Nanobody substitutions against a YdhG-like protein

An asparagine set among aspartates marks the site studied here, on a YdhG-like domain-containing protein from Flavobacteriia. The site spans that acidic loop, a second loop and the start of a helix. All structures and binding effects below come from computation, not measurement.

Target sequence: MANPKARNTVEYISFSPKWESHFNAIHKVLQNTELEETIKWGAPCYTFKGKNLIGMVGFKNHCAVWFHKGALLKDDNDILINAQPGKTQMLRQIRYTENETVDTQLLENYISETIENEKG

Starting nanobody: QVQLVESGGGLVQAGGSLRLSCAASGIIFSEYNMAWYRQDPGKQRALVARIYRADYLYYDDSVKGRFTISRDNAKNTVHLQMNSLKPEDTAVYYCNALSRKYNLNYWGQGTQVTVSS

Predicted starting complex, target first:
């Protein structure tokens, strides 16, 4: 969930104990990138040259990595979800349930692609 | 009518091997991400391994190096080779077919795997 009290990603994760292991894995992948970390809309947001590119957020029954330009990803393995069909052309997400671990290699591949798309 | 039919479960001694098979009909098999899940009594189904339609592989950490998932798109089958089995691998194993493109999610009836110590 969005948390308006969180001032940084570590603090956000501490407020979300259900998703702590998921968020730690996601954050660790993102820390190894050139993206700048911030908080927007009460949740971690990672920017490239000031533009929002990736977010992560927890919900009751899942957590998600949001790709602000997810429609540009090839997604040959059909893992992206359009959670707001008809409302946005670009937003996509990877979802994780409580019983799934974060596949960091797959996540790295998607993150690297979306960063390269912004450079292109 | 979509059907996923598992086979290959059974009773095996610790250290042994089993090969689970899942035969799919009624879908365009190559368009689906195929997976094996397990279910322990009183728990939700948990992902064991997935082979994505473009052949990317996912394994739960508890089975890495022991289990191998594979698919045969010509025969519409997915397999789970289970080696070095442990008593904690005992569960009902379910075949799953998922398409985000078509918003479809199918399950088999499950096959029991029992590993004796």

Numbering runs sequentially along each chain, without an antibody scheme. Initially, the binder's Asn33 (CDR1), Tyr52, Arg53 and Ala54 (CDR2), and Arg100 and Lys101 (CDR3) meet the target's loop from Asp76 to Ile81. Its Tyr56 and Tyr58 (CDR2) and Gln44 (framework) reach the target's stretch from Asn99 to Leu106. Each step makes substitutions in the parent, the best binder so far, and is compared with it.

Step 1. Is binding to the target worse or better with R53P + Y56D + R100K?

Prediction: Far worse. In the parent, Arg53 hydrogen-bonds to the backbone of target Asp76, Tyr56 bonds to target Asp103, and Arg100 lies along target Asp78, Ile79 and Ile81. The variant cannot be placed reliably. Removing a positive charge and adding a negative one plausibly suits this acidic site poorly, but the substitutions cannot be judged separately.

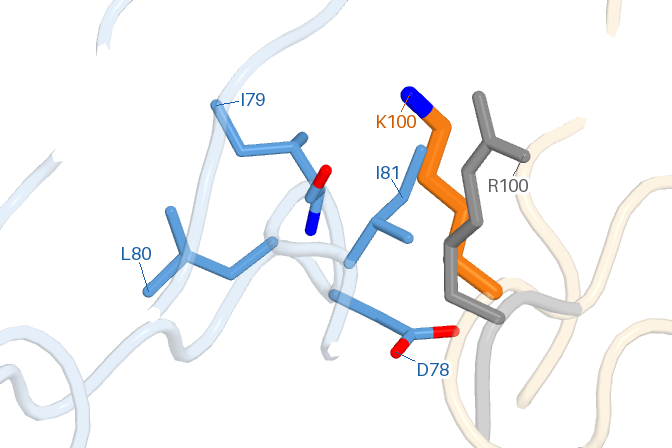
R100K near target Asp78, Ile79 and Ile81, overlaid on the parent's pose, with the old side chain gray, the new one orange and target residues blue. Throughout, dashed lines are the polar contacts of just the one model drawn; the description keeps to bonds found in a majority of the models.

Step 2. Does R53Y render the binder less effective at binding the target?

Prediction: Yes, much less effective. Besides its backbone bond, Arg53 rests against target Asn77 and Asp78. With tyrosine, no dependable pose emerges. A flexible, positive side chain probably fits this aspartate-rich loop better than a neutral ring.

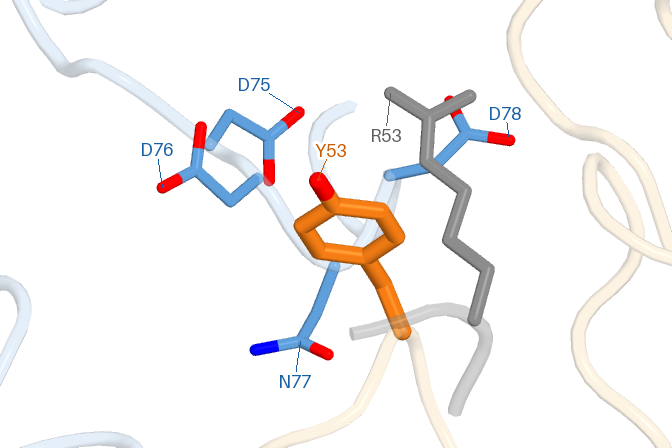
R53Y, overlaid on the parent's pose, beside target Asp75 to Asp78.

Step 3. Does Y56K strengthen binding to the target?

Prediction: No, binding gets weaker. Tyr56 lies against target Asp103 and Leu106 and hydrogen-bonds to both. Lysine forms a salt bridge with Asp103 and reaches target Asn77 and Ile79, but the binder shifts. Despite some new contacts elsewhere, its Tyr58 lets go of target Thr101 and Asp103, and its Gln44 of target Asn99. The salt bridge apparently does not repay those losses.

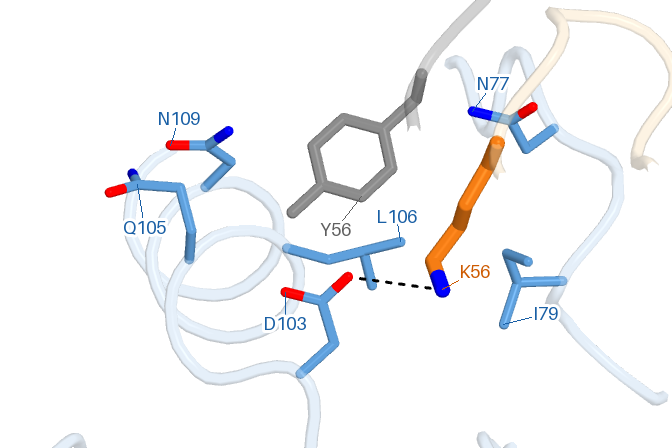
Y56K with target Asn77, Ile79, Asp103 and Leu106.

Step 4. True or false: the Y58D variant would outperform the parent in binding the target.

Prediction: False, it would fall far short. Tyr58 hydrogen-bonds to target Thr101 and leans on target Asp103. The variant's placement is uncertain. Aspartate removes the ring and brings a negative charge near Asp103, and either could hurt.

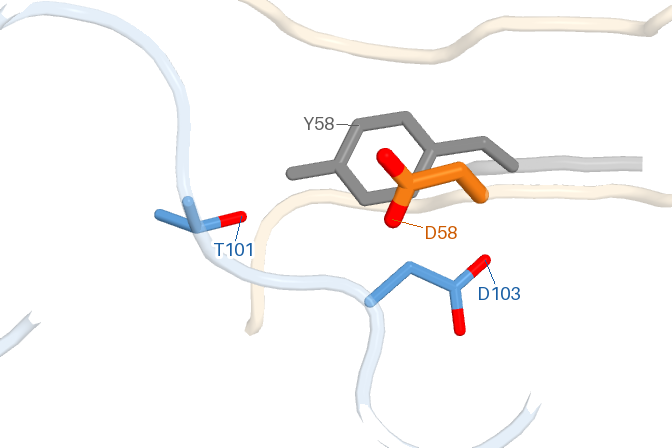
Y58D with target Thr101 and Asp103.

Step 5. Does Y52L + D55N + K101S strengthen or weaken the complex?

Prediction: Weakens it greatly. Tyr52 covers target Asn77 and Ile79, Asp55 in CDR2 only grazes Asn77, and Lys101 bonds through its backbone to target Asp78. No trustworthy pose remains. Serine could keep that backbone bond but gives up a positive charge, one possible cause among several.

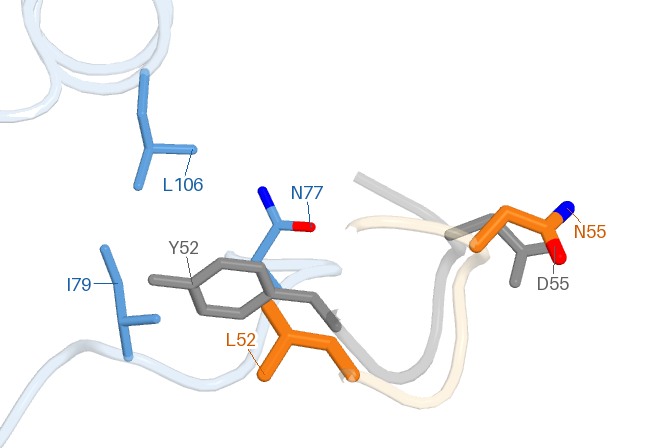
Y52L and D55N with target Asn77, Ile79 and Leu106.

Step 6. Should the A54H + K101Y variant bind the target worse than the parent?

Prediction: Yes, much worse. Ala54 sits against target Asp76 and Asn77, with a backbone bond to the latter. The variant finds no convincing position. Histidine may crowd the loop, or the binder may miss the charge of Lys101 near target Asp78.

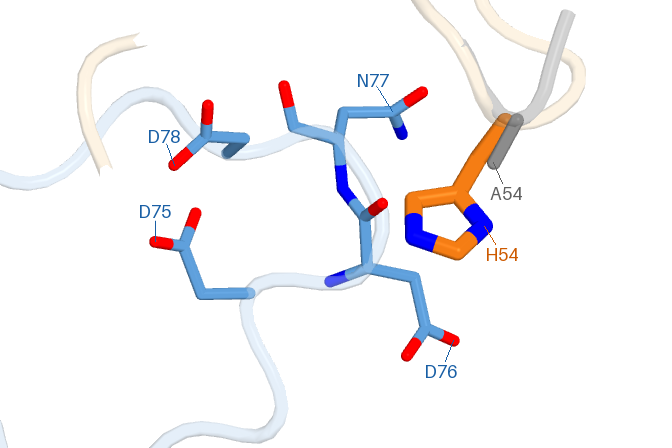
A54H, overlaid on the parent's pose, beside target Asp76 and Asn77.

Step 7. Is binding worse or better with R50F?

Prediction: Far worse. Arg50, in CDR2, only brushes target Glu100, yet with phenylalanine the complex cannot be modelled with confidence. So light a contact does not explain the loss, though attraction to the acidic surface may matter.

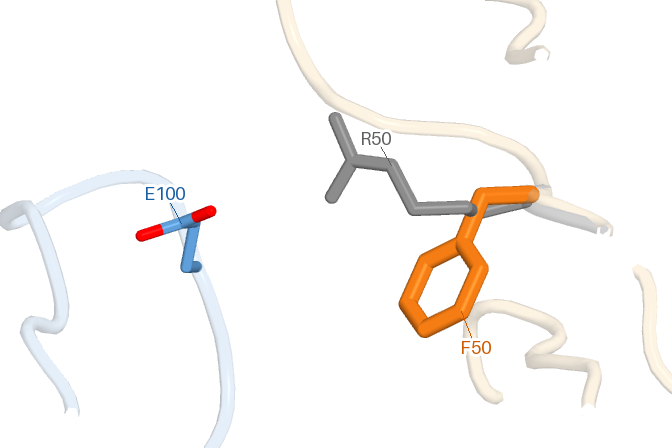
R50F, overlaid on the parent's pose, near target Glu100.

Step 8. Does Y52G + L57Y make the binder less effective?

Prediction: Yes, far less effective. Glycine leaves no side chain to meet target Asn77 and Ile79, while tyrosine adds bulk in CDR2 where Leu57 hardly reaches target Asp103. The pose becomes unreliable, and either substitution could be responsible.

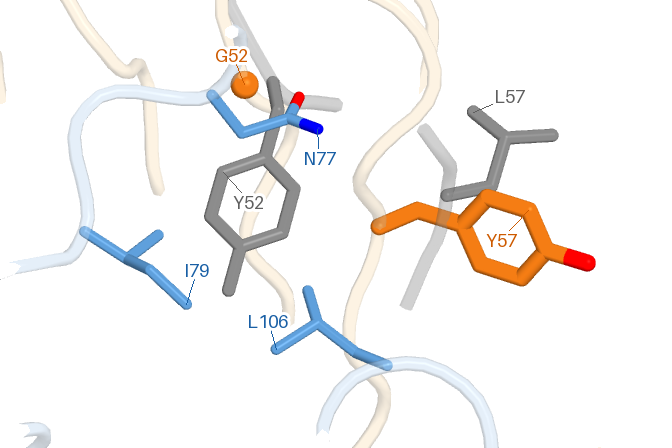
Y52G and L57Y with target Asn77, Ile79 and Leu106.

Step 9. Does E31K + Y56F + K101Y strengthen binding?

Prediction: No, binding gets much weaker. Phe56 still lies against target Asp103 and Leu106 but lacks the hydroxyl to bond with them. Tyr101 keeps the backbone bond to target Asp78, while position 31 in CDR1 loses its faint touch there. The binder's Leu47 gains contact with target Glu100, but its Gln44 releases target Asn99. The missing hydrogen bonds are a plausible, unisolated cause.

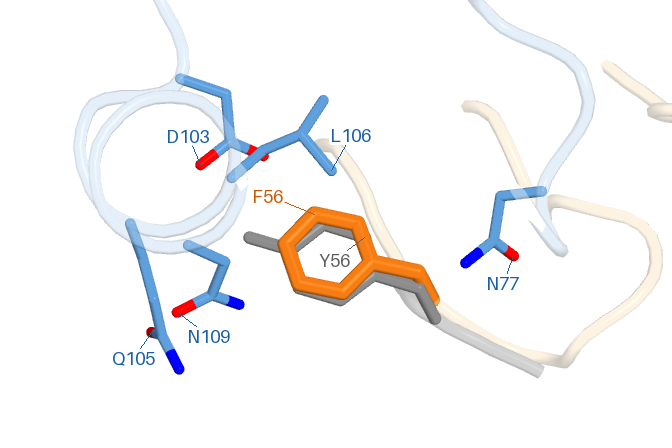
Y56F with target Asp103, Gln105 and Leu106.

Step 10. True or false: the Y52T variant would outperform the parent.

Prediction: True, it would. Where tyrosine simply lay over target Asn77 and Ile79, threonine hydrogen-bonds to Asn77 and stays snug against it. The binder's Arg50 gains a salt bridge with target Glu100, and its Arg53 a bond to the backbone of target Asp75, although the bonds from Gln44 and Ala54 go. A short hydroxyl-bearing side chain seems well matched to the asparagine's amide. This variant becomes the parent.

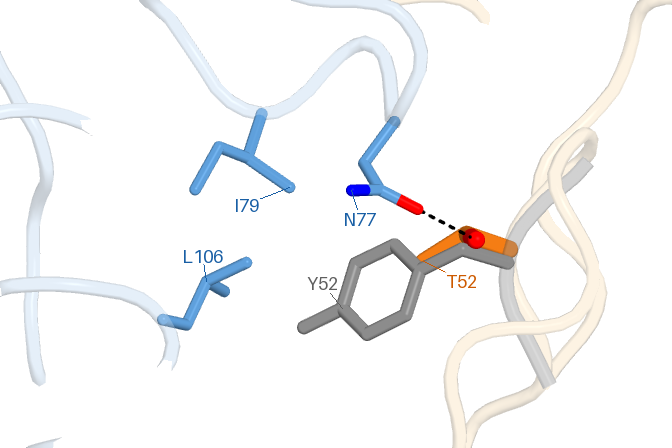
Y52T with target Asn77, Ile79 and Leu106.

Step 11. Does A54S + Y58A + L98I strengthen or weaken the complex?

Prediction: Weakens it. Ser54 gains a bond to the backbone of target Asp76, but Ala58 gives up tyrosine's contact with target Glu100 and its bond to target Thr101. Position 98 in CDR3 stays marginal to target Asp78. Losing the ring is the likeliest cost, in line with step 4.

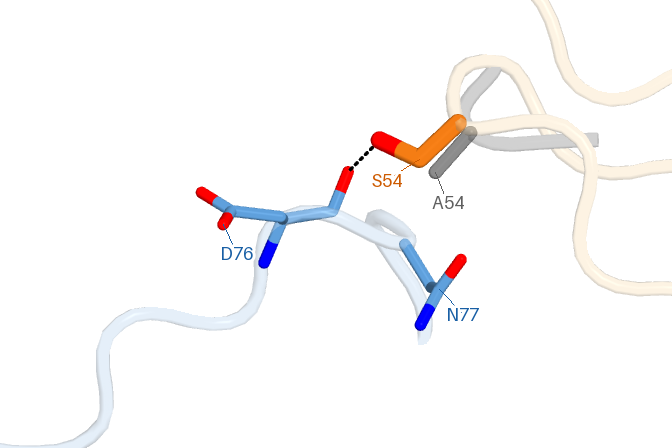
A54S with target Asp76 and Asn77.

Step 12. Should the Y56M + K101F variant bind worse than the parent?

Prediction: Yes, far worse. Methionine cannot reproduce the hydrogen bond from Tyr56 to target Asp103, and phenylalanine removes the charge of Lys101 beside target Asp78. No credible pose is found, and the two effects cannot be separated.

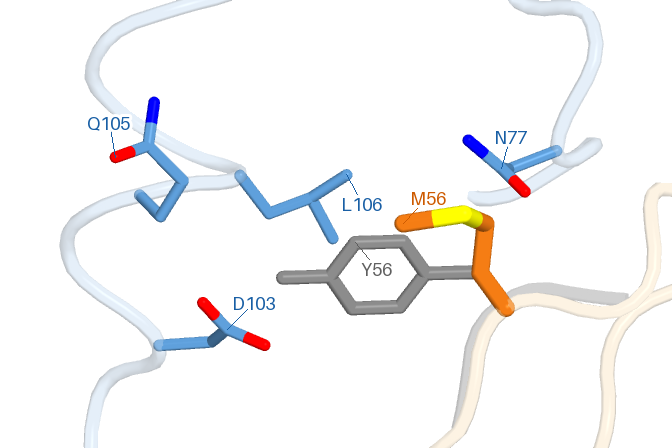
Y56M, overlaid on the parent's pose, with target Asn77, Asp103 and Leu106.

Step 13. Is binding worse or better with N33R + R50Y + S99D?

Prediction: Far worse. Asn33 bonds to the backbone of target Asn77 and Asp78, whereas Arg33 makes no lasting contact. Tyr50 forfeits the salt bridge with target Glu100, and Asp99 in CDR3 loses serine's light touch on Asp78. The binder shifts, and its Thr52 leaves Asn77 for Asp78. Several polar anchors disappear together, which probably explains the drop.

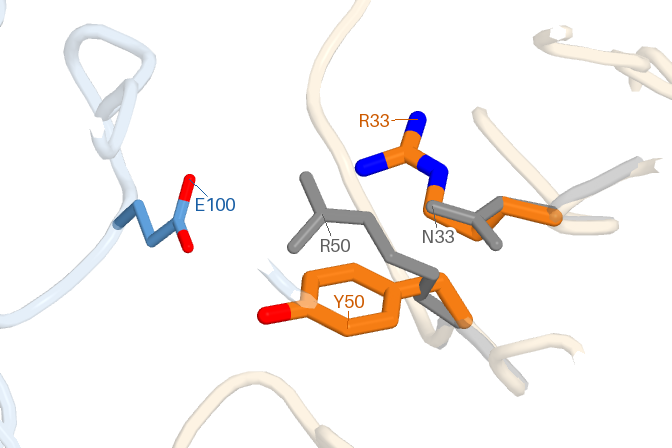
N33R and R50Y with target Glu100, the parent overlaid on the variant's pose.

Step 14. Does R50Q + R53N make the binder less effective?

Prediction: Yes, much less effective. Arg50 pairs with target Glu100, and Arg53 bonds to the backbone of target Asp75 and Asp76. With shorter, neutral amides, the binder has no reliable placement. As in steps 2 and 7, arginine's charge and reach appear hard to replace.

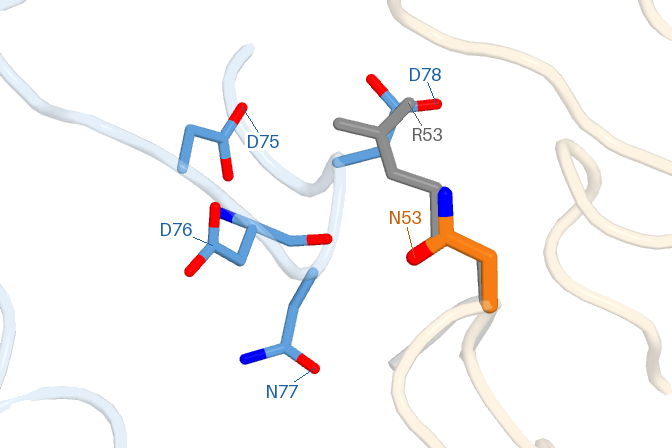
R53N, overlaid on the parent's pose, beside target Asp75 to Asp78.

Step 15. Does N33A + L98E + S99H strengthen binding?

Prediction: No, binding gets much weaker. Alanine cannot make the bonds from Asn33 to the target backbone. Leu98 and Ser99 only skim target Asp78, but glutamate could bring a repelling charge close to it. The pose is too uncertain to show which matters.

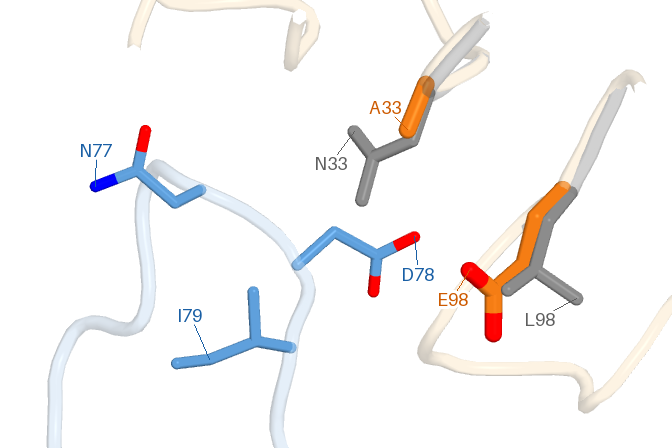
N33A and L98E, overlaid on the parent's pose, with target Asn77, Asp78 and Ile79.

Step 16. True or false: the Y56H + R100V variant would outperform the parent.

Prediction: True, it would. His56 keeps the hydrogen bond to target Asp103 and rests against target Gln105 and Leu106. Val100 preserves arginine's backbone bond to target Asp78 and its contact with target Ile79 and Ile81. A polar ring suits the aspartate and a compact hydrophobic group suits the isoleucines, so either may contribute. Both substitutions are carried forward.

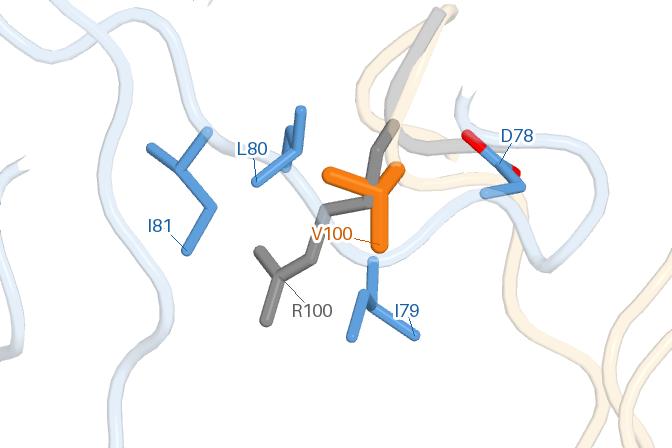
R100V with target Asp78, Ile79 and Ile81.

Step 17. Does D55G + L57I + Y58H strengthen or weaken the complex?

Prediction: Strengthens it. His58 matches tyrosine's bonds to target Thr101 and its contact with target Asp103. Neither Gly55 nor Ile57 holds a steady contact. In the binder's framework, Gln44 regains its bond to target Asn99, and Leu47 adds a backbone-to-backbone bond with it. Closer seating or the removal of a negative charge may help, though no single substitution can be credited. This is the new parent.

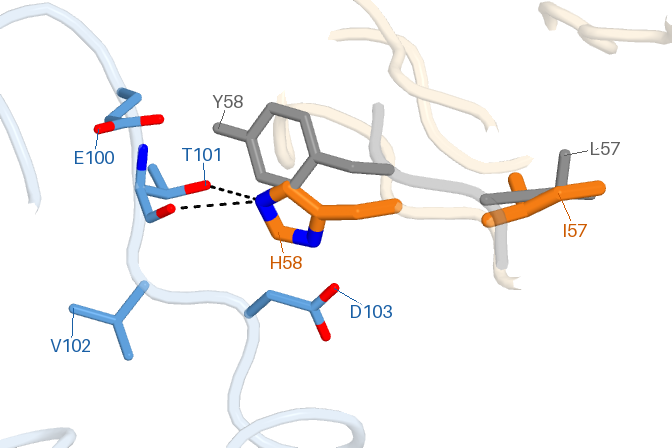
Y58H and L57I with target Glu100, Thr101 and Asp103.

Step 18. Should the T52Y + V100Y + K101R variant bind worse than the parent?

Prediction: Yes, far worse. Tyr52 spreads over target Asn77, Ile79 and Leu106 but loses threonine's hydrogen bond. Tyr100 and Arg101 retain their predecessors' contacts, and neighboring residues even gain some. Reversing step 10 probably contributes, but the contacts do not account for so large a drop.

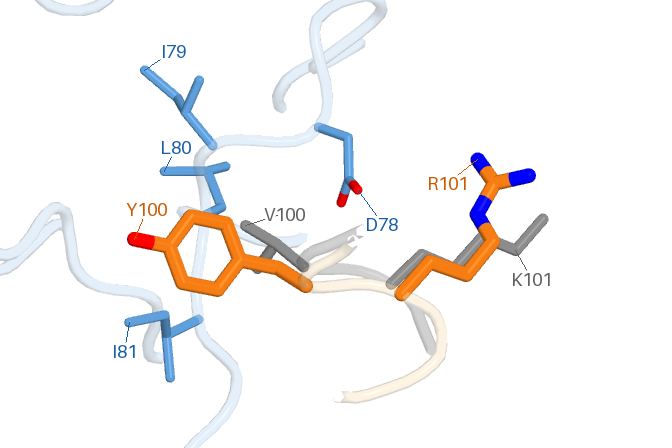
V100Y and K101R with target Asp78, Ile79 and Ile81.

Step 19. Is binding worse or better with N33T + T52Y + R53H?

Prediction: Far worse. Thr33 loses asparagine's bonds to the target backbone, and Tyr52 again lacks the bond to target Asn77. His53 bonds to target Asp78 in place of the backbone of target Asp76. The hold on the acidic loop probably suffers from these changes together.

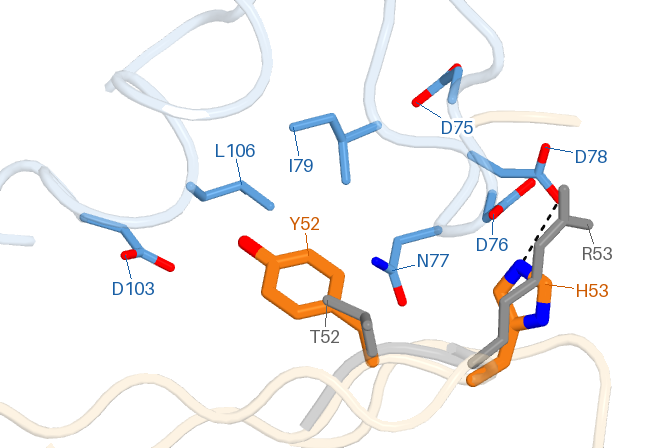
R53H and T52Y with target Asp76, Asn77, Asp78 and Ile79.

The best design is that of step 17, carrying Y52T + D55G + Y56H + L57I + Y58H + R100V. It is predicted to bind far better than the starting nanobody, with a confidently modelled interface.

Final nanobody: QVQLVESGGGLVQAGGSLRLSCAASGIIFSEYNMAWYRQDPGKQRALVARITRAGHIHYDDSVKGRFTISRDNAKNTVHLQMNSLKPEDTAVYYCNALSVKYNLNYWGQGTQVTVSS

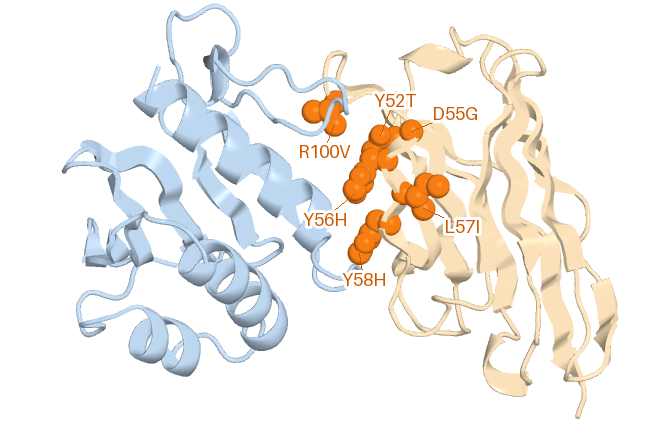
The final complex, with the target pale blue, the binder pale orange and side chains that differ from the start as orange spheres.

At the target's acidic loop, the predictions favor well-placed hydrogen bonds: the binder's Asn33 to the backbone of Asn77 and Asp78, a small Thr52 to Asn77, and a long, positive Arg53 to the backbone of Asp76. Binder positions 100 and 101 hold target Asp78 through their backbones. Valine serves at 100, beside the target's isoleucines, while Lys101 is safest kept, though it was never replaced alone.

Across the rest of the site, they favor Arg50 opposite target Glu100, and hydrogen-bonding rings at binder positions 56 and 58, histidines in the best design, facing target Asp103 and Thr101. The binder's Gln44 and Leu47 add support at target Asn99. They disfavor replacing Arg50 or Arg53, adding negative charge near the target's aspartates, and trading those polar rings for side chains that are nonpolar, very small or merely charged.